A tryptophan on a helix of the target, a bacterial BON domain-containing protein, offers its broad ring to an antibody's paired variable domains. Around it lie a second tryptophan, an arginine and loops dotted with glycines. None of the antibodies here has been made or tested, and every structure and binding effect is a prediction.

Target: MTVHDPKPPLPASYRIRVDGLLDDRWVPWFDGLTLSRDGNGTTTLRGPVPDQAALHGLLVKIRDLGIILISVEVLDLPNTRPRQQL

Starting antibody: VH: EVQLVQSGAEVKKPGSSVKVSCKASGGNFSAQFISWVRQAPGQGLEWMGGIIIAFDETNYAQKFQGRVTITADESTSTAYMELSSLRSEDTAVYYCARNDPANLYFMIWGQGTLVTVSS VL: NFMLTQPHSVSESPGKTVTISCTRSSGSIDDNDVYWYQQRPGSAPTTVIYRNDQRASGVPDRFSGSIDSSSNSASLTISGLKTEDEADYYCQSAESGSSGAVFGGGTKLTVL

Predicted complex (target, then binder):
Amino acid sequence: MTVHDPKPPLPASYRIRVDGLLDDRWVPWFDGLTLSRDGNGTTTLRGPVPDQAALHGLLVKIRDLGIILISVEVLDLPNTRPRQQL
Amino acid sequence: EVQLVQSGAEVKKPGSSVKVSCKASGGNFSAQFISWVRQAPGQGLEWMGGIIIAFDETNYAQKFQGRVTITADESTSTAYMELSSLRSEDTAVYYCARNDPANLYFMIWGQGTLVTVSS
Amino acid sequence: NFMLTQPHSVSESPGKTVTISCTRSSGSIDDNDVYWYQQRPGSAPTTVIYRNDQRASGVPDRFSGSIDSSSNSASLTISGLKTEDEADYYCQSAESGSSGAVFGGGTKLTVL
């Protein structure tokens, strides 16, 4: 039995890097994420991702475009399970 | 993998129109950026235009503006290129090709469709 | 908009090295990536180099691409020439400010 009501988890923010330069017309394809073109010929997708199913959906969208995925990084892991006082 | 299969060769009279189909299989059709490139006999490659299927967004080369119409039918996974007011100089092999939207190059090509315009 | 100019033909003996140039008429060659395609007679083109100097999957390492900003050009270099390399070669770049493509006029490579 939990001692207190847990809040719903907050979306984690992610940084996803792909090879190549994506034109801004693709922003709507990646709902909720911003696109920035790096100085080294790559594109960074950044923003909140609600859950793991949404993350895998983004990875499928990258695959469907035929672009090379470089990395997936979580930027902010919300702490939704406070530790009990020891 | 995406594969592109085009309609068969056509013979047309000057002043008429031709509509070439490009059926995609594999992958997600809505995610594709399909371009049309032609090649006259003994000549080089010439970009005509393209479509981003997810957004129904077309872009045409200036030379073909007003004569070319590019469309897509998501229910049949097929892109189309229609060229009107045909002239003998339009005799060419017409290719559809998939662009990589991040790199703007043609990774996957259809087999080509010969269109002959006899005067 | 701009043009890409290639030599009409080049030839060289098996085992030797050939370089095919691609010169941009206006604006900088550095503004857009350059791609290279190989086309054999009766076949659709295939990609050999993407993003200036990256080999496409399955392309031998004797194919290489480069950019020369001072001459406003790109180059495709094929070392250790084989008779199977005999083909037409096209450079291509994206049109500035759009999703359009500009192709070079093509170069017929003959391996004698």
């Amino acid at each position: 039995m939990t001692v207190h009501d847990p809040k719903p988890p907050l979306p984690a923010s992610y940084r996803i890097r792909v090879d190549g330069l994506l034109d801004d017309r693709w922003v709507p394809w990646f709902d909720g994420l911003t696109l920035s073109r790096d100085g080294n010929g790559t594109t960074t997708l950044r923003g909140p991702v609600p859950d793991q199913a949404a993350l895998h959906g983004l990875l499928v969208k990258i695959r469907d475009l035929g672009i090379i995925l470089i990395s997936v990084e979580v930027l902010d892991l919300p702490n939704t399970r406070p530790r009990q006082q020891l | 993998e995406v594969q592109l299969v085009q309609s068969g060769a056509e013979v047309k009279k000057p002043g008429s129109s031709v509509k070439v189909s490009c059926k995609a299989s594999g992958g997600n059709f809505s995610a594709q950026f399909i371009s049309w490139v032609r090649q006259a006999p003994g000549q080089g490659l010439e970009w005509m235009g393209g479509i981003i299927i997810a957004f129904d967004e077309t872009n045409y080369a200036q030379k073909f503006q007003g004569r070319v119409t590019i469309t897509a039918d998501e229910s049949t996974s097929t892109a189309y290129m229609e060229l009107s007011s045909l002239r003998s100089e339009d005799t060419a092999v017409y290719y559809c090709a998939r662009n990589d939207p991040a790199n703007l190059y043609f990774m996957i090509w259809g087999q080509g469709t010969l269109v002959t315009v006899s005067s | 908009n701009f043009m890409l100019t290639q030599p009409h033909s080049v030839s060289e003996s098996p085992g030797k090295t050939v370089t095919i140039s691609c010169t941009r008429s206006s604006g900088s060659i550095d503004d857009n990536d350059v791609y290279w395609y190989q086309q054999r007679p009766g076949s659709a083109p295939t990609t050999v180099i993407y993003r200036n100097d990256q080999r496409a999957s399955g392309v031998p390492d004797r194919f290489s691409g480069s950019i020369d900003s001072s001459s406003n050009s790109a180059s495709l270099t094929i070392s250790g020439l084989k008779t199977e390399d005999e083909a037409d070669y096209y450079c291509q770049s994206a049109e500035s400010g759009s999703s359009g493509a500009v192709f070079g006029g093509g170069t017929k490579l003959t391996v004698l």

Numbering runs sequentially along each chain, and the antibody's binding loops are called CDRs. The starting design serves as the current lead until a variant replaces it.

Heavy-chain Arg98, in CDR-H3, hydrogen-bonds to the backbone of target Asp64 and Leu65. Where does the arginine 98 to serine variant land relative to the current lead?

Result: Below it, by prediction. No reliable pose emerges, but serine is probably too short to reach those backbone groups.

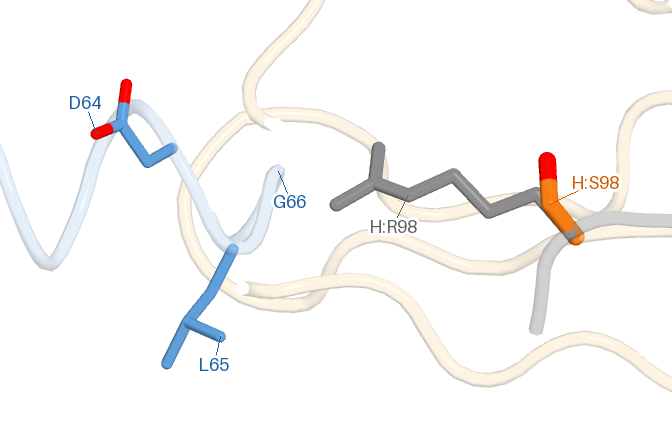
Heavy-chain arginine 98 to serine, laid onto the earlier pose, with the old side chain gray, the new one orange and target Asp64, Leu65 and Gly66 blue. Dashes in these pictures mark polar contacts in a single prediction; the text follows the consensus of the predictions, so the two can differ.

Heavy-chain Glu57 forms a salt bridge with target Arg25, while heavy-chain Pro101 rests against target Leu22, Trp26 and Leu65. If the lead acquires glutamate 57 to valine and proline 101 to isoleucine, which way does binding move?

Result: Downward, the prediction says, and the pose is uncertain. Losing the charge pair or proline's rigidity could each be responsible.

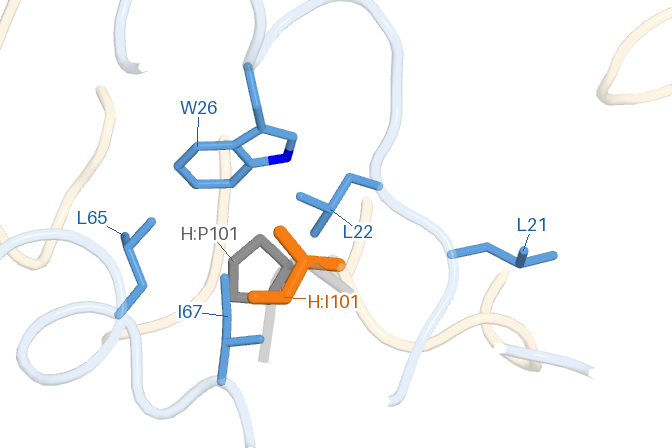
Heavy-chain proline 101 to isoleucine, near target Leu22, Trp26 and Leu65.

Heavy-chain Ala31 touches target Trp29 and Asp64. Heavy-chain Ala102 nestles among target Gly20, Leu22 and Ile67, pairing its backbone with that of Leu21. How do alanine 31 to tyrosine and alanine 102 to serine affect the bound state?

Result: It is predicted to be destabilised, with no dependable pose. Tyrosine may crowd the helices, or serine's hydroxyl may sit poorly among nonpolar neighbours.

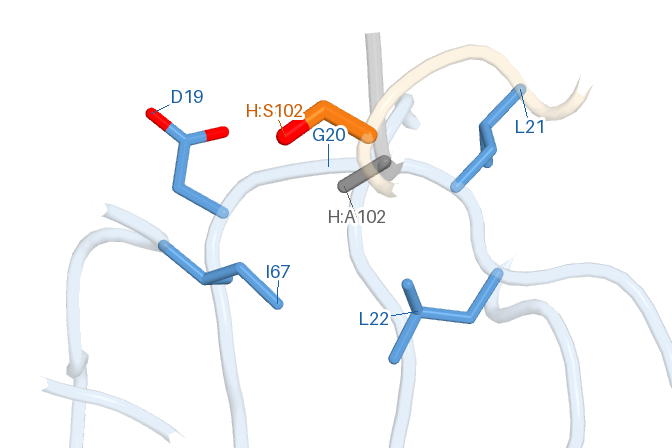
Heavy-chain alanine 102 to serine, near target Gly20, Leu21, Leu22 and Ile67.

Light-chain Arg51 makes a salt bridge to target Asp19 and a hydrogen bond to the backbone of target Gly41. Say we combine arginine 51 to serine with heavy-chain alanine 102 to tyrosine, in the niche beside target Leu22. Gain, loss or no real change?

Result: A predicted loss. Without a trustworthy pose, the missing salt bridge and an oversized ring are both plausible causes.

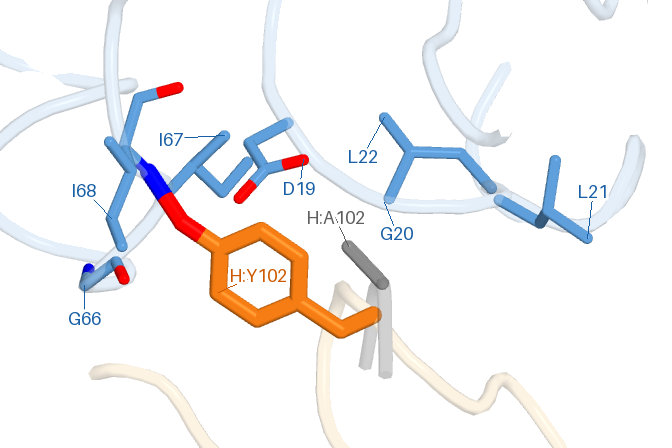
Heavy-chain alanine 102 to tyrosine, near target Gly20, Leu21, Leu22 and Ile67.

In CDR-H2, heavy-chain Ile52 leans on target Arg25 and Trp26, and heavy-chain Ala54 on target Trp29. What do isoleucine 52 to aspartate and alanine 54 to valine mean for complex formation?

Result: It is predicted to be disfavoured, and the geometry is unresolved. Burying a charge beside tryptophan could be costly, as could valine's extra bulk.

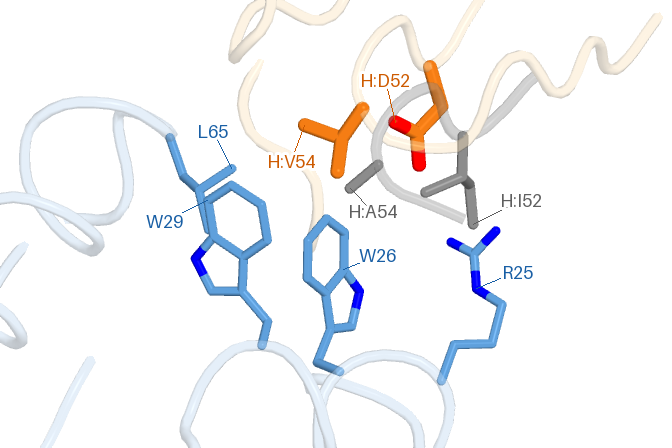
Heavy-chain isoleucine 52 to aspartate and alanine 54 to valine, near target Arg25, Trp26 and Trp29.

Heavy-chain Asn103, in CDR-H3, only grazes target Asp19 and Gly20. Where does asparagine 103 to tyrosine land?

Result: On par in the prediction, so the starting design remains the lead. Tyrosine lies against Gly20 and hydrogen-bonds to its backbone, with no evident benefit.

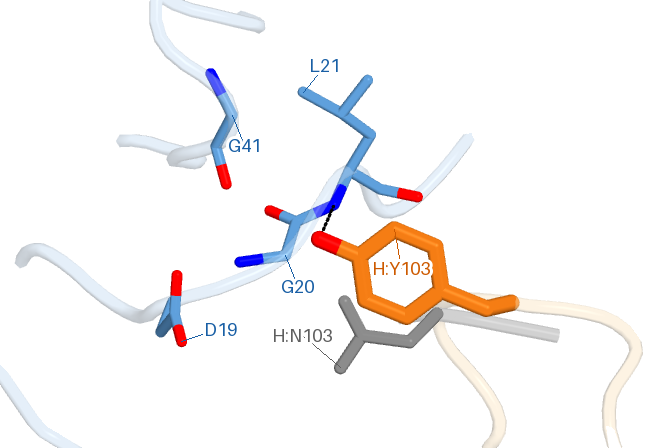
Heavy-chain asparagine 103 to tyrosine, near target Asp19, Gly20 and Gly41.

In CDR-H1, heavy-chain Ser30 brushes target Trp29, and heavy-chain Gln32 has no lasting target contact. Which way does binding move with serine 30 to arginine and glutamine 32 to leucine?

Result: Upward, as modelled, and this becomes the current lead. Arg30 lies against Trp29, while Leu32 skims target Asp64. Heavy-chain Ala31 gains target Leu65, heavy-chain Phe33 gains target Trp26, and heavy-chain Ala54 switches from Trp29 to Trp26. Heavy-chain Ile52 and Pro101 let go of target Arg25 and Trp26, respectively. The gain may reflect this resettling, and neither mutation can claim it alone.

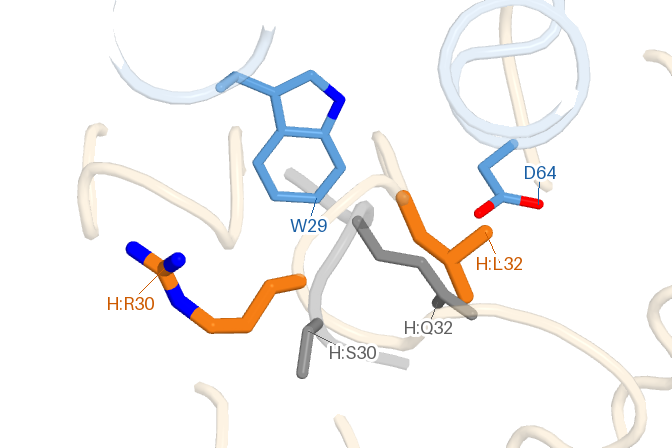
Heavy-chain serine 30 to arginine and glutamine 32 to leucine, near target Trp29 and Asp64.

Heavy-chain Asp100, in CDR-H3, makes only glancing contact with target Gly66. How does aspartate 100 to asparagine affect the bound state?

Result: It is predicted to be greatly stabilised, and the mutation is carried forward. Asn100 hydrogen-bonds to the Gly66 backbone. Heavy-chain Ala102 regains its original contacts with target Leu21, Leu22 and Ile67, while those just gained by heavy-chain Ala31, Phe33 and Ala54 disappear. Asparagine is nearly the same size as aspartate but is neutral and can donate a hydrogen bond, which probably suits an exposed backbone carbonyl much better.

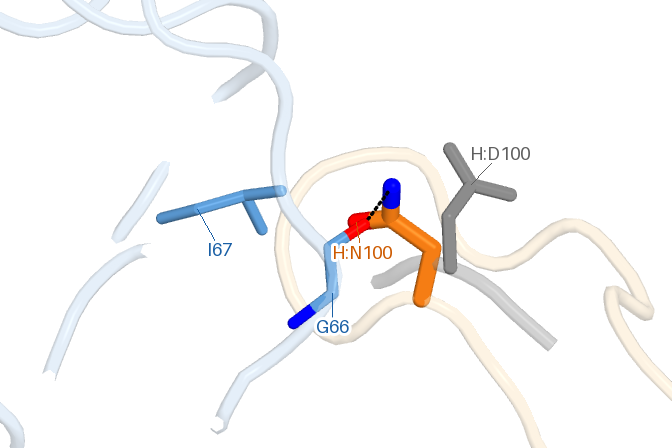
Heavy-chain aspartate 100 to asparagine, near target Gly66 and Ile67.

Heavy-chain Asn103 now hydrogen-bonds to target Asp19, while heavy-chain Asn99 has no regular partner on the target. Say we introduce asparagine 99 to leucine and asparagine 103 to arginine. Gain, loss or no real change?

Result: A predicted gain, and both join the lead. Arg103 forms a salt bridge with Asp19, touches target Gly20 and hydrogen-bonds to the backbone of target Gly41. Heavy-chain Ala31 recovers target Leu65, and light-chain Arg51 loses its packing against Asp19. The new charge pair is an appealing explanation, though Leu99, still off the interface, could help by shaping the loop.

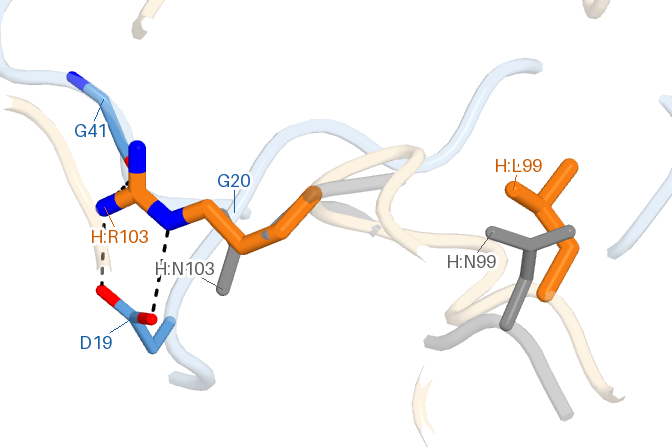
Heavy-chain asparagine 99 to leucine and asparagine 103 to arginine, with target Asp19, Gly20 and Gly41.

Light-chain Ser98, in CDR-L3, makes no consistent contact with the target. What does serine 98 to aspartate do to complex formation?

Result: It is predicted to be essentially unaffected, and the lead stands. Aspartate finds no partner either.

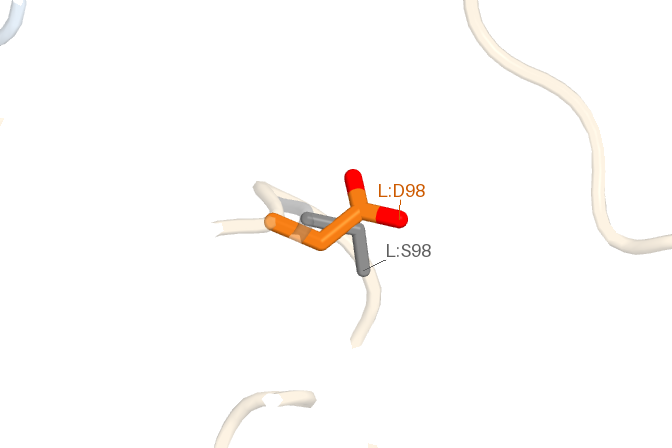
Light-chain serine 98 to aspartate, with no target residue close enough to draw.

Heavy-chain Asn28 hydrogen-bonds to target Asp64, and heavy-chain Phe55 covers target Arg25 and Trp26. Where does a variant with asparagine 28 to isoleucine and phenylalanine 55 to tyrosine land?

Result: About level, as computed, so neither is kept. Ile28 touches Asp64 without the hydrogen bond, while Tyr55 keeps the ring contacts and hydrogen-bonds to the backbone of target Arg25 and Trp29. The effects may cancel, or both may be small.

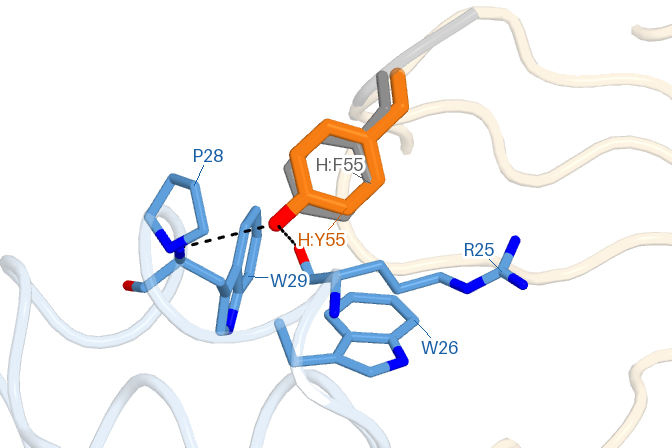
Heavy-chain phenylalanine 55 to tyrosine, near target Arg25, Trp26 and Trp29.

Neither heavy-chain Phe33 nor light-chain Gly97 keeps in touch with the target in the current lead. Which way does binding move with phenylalanine 33 to valine and glycine 97 to leucine?

Result: Upward, by prediction, and the lead takes both. Val33 and Leu97 each meet target Trp26. Leu97 also reaches target Arg25, which gains a hydrogen bond from light-chain Ser98. Enclosing the tryptophan from both chains probably helps, though each mutation's share is unknown.

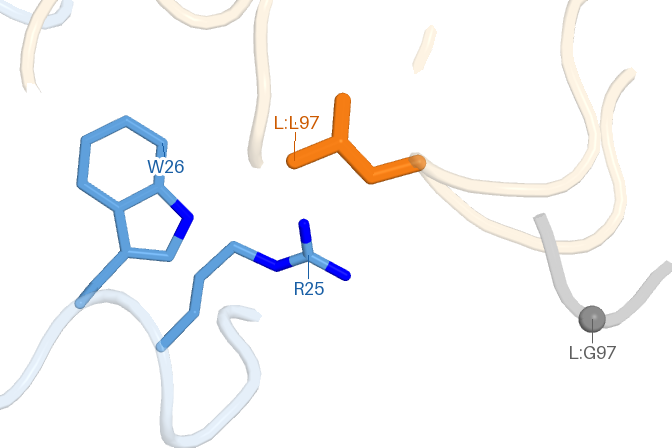
Light-chain glycine 97 to leucine, with the old binder laid onto the new pose, near target Arg25 and Trp26.

With light-chain Leu97 against target Arg25 and Trp26, and light-chain Ser98 bonded to that arginine, how do leucine 97 to isoleucine and serine 98 to aspartate affect the bound state?

Result: Its modelled stability hardly changes, and the lead stays. Asp98 forms a salt bridge with Arg25, but Ile97 only grazes Trp26, so lost packing may offset the charge pair.

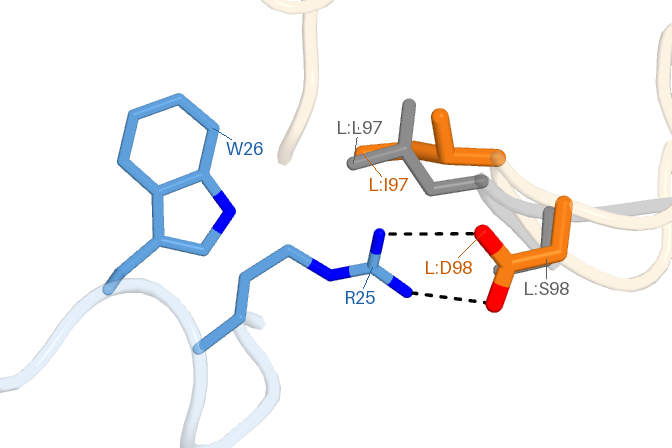
Light-chain leucine 97 to isoleucine and serine 98 to aspartate, near target Arg25 and Trp26.

Heavy-chain Ala31 sits against target Trp29, Asp64 and Leu65. Say we pair alanine 31 to serine with light-chain serine 98 to aspartate, again replacing a hydrogen-bond partner of target Arg25. Gain, loss or no real change?

Result: No real change is predicted, so neither is adopted. Asp98 makes its salt bridge, and Ser31 trades Leu65 for a hydrogen bond to the Asp64 backbone. Heavy-chain Pro101 also loses Leu65. Polar gains may simply balance nonpolar losses.

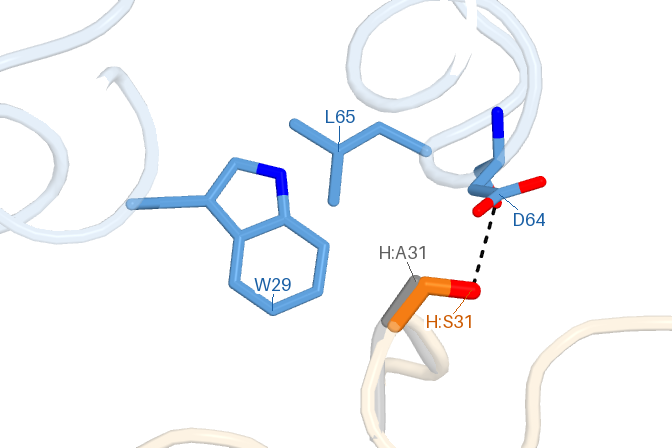
Heavy-chain alanine 31 to serine, near target Trp29, Asp64 and Leu65.

Heavy-chain Arg30 rests on target Trp29, and light-chain Ser98 still bonds to target Arg25. What do arginine 30 to serine and serine 98 to aspartate mean for complex formation?

Result: It is predicted to stay much the same, and the lead holds. Ser30 scarcely reaches Trp29, Asp98 pairs with Arg25, and heavy-chain Pro101 loses target Leu22. Arg30 may contribute little, or the salt bridge may mask its absence.

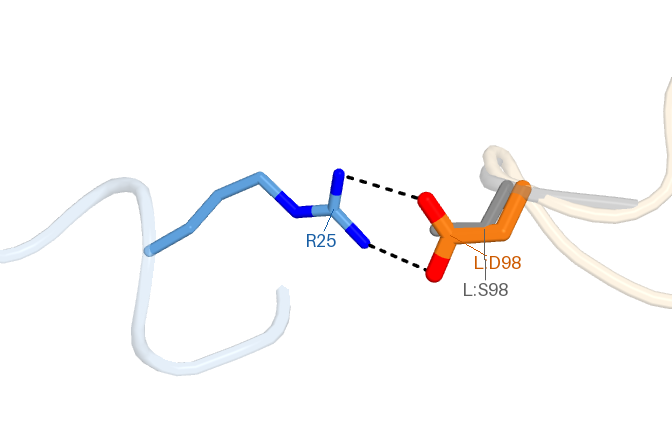
Light-chain serine 98 to aspartate, near target Arg25.

The best design overall carries heavy-chain Arg30, Leu32, Val33, Leu99, Asn100 and Arg103, plus light-chain Leu97. It is predicted to bind far better than the start, and its interface is modelled with confidence.

Final antibody: VH: EVQLVQSGAEVKKPGSSVKVSCKASGGNFRALVISWVRQAPGQGLEWMGGIIIAFDETNYAQKFQGRVTITADESTSTAYMELSSLRSEDTAVYYCARLNPARLYFMIWGQGTLVTVSS VL: NFMLTQPHSVSESPGKTVTISCTRSSGSIDDNDVYWYQQRPGSAPTTVIYRNDQRASGVPDRFSGSIDSSSNSASLTISGLKTEDEADYYCQSAESLSSGAVFGGGTKLTVL

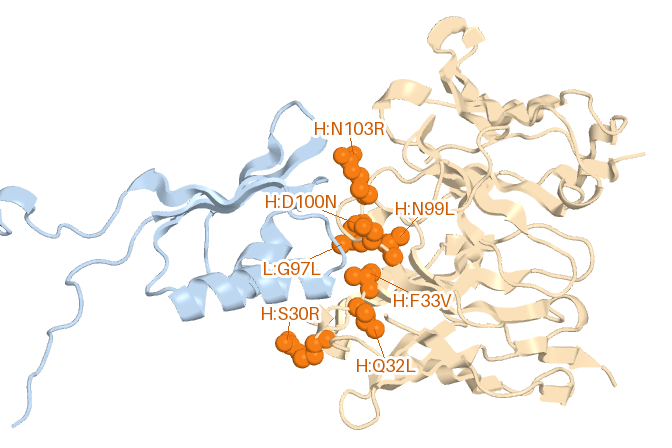
The whole final complex, with the target pale blue, the antibody pale orange and side chains that differ from the start as orange spheres.

So what does this target want? Along its exposed backbone from Asp64 to Gly66, the predictions favour hydrogen-bond donors: a long arginine at heavy-chain 98 and a neutral asparagine at heavy-chain 100. These are the firmest lessons, since single mutations isolate both.

Paired mutations suggest the rest. The predictions favour nonpolar side chains around target Trp26, supplied by heavy-chain Val33, Ile52 and Pro101 and light-chain Leu97, alongside an aromatic ring at heavy-chain 55. They also favour opposite charges, with heavy-chain Arg103 and light-chain Arg51 facing target Asp19, and heavy-chain Glu57 facing target Arg25.

The same predictions argue for keeping heavy-chain 31 small and heavy-chain 102 an alanine, and for avoiding aspartate at heavy-chain 100 and probably 52. Extra polar contacts need not pay: variants that add a salt bridge from light-chain 98 to target Arg25 show no predicted gain.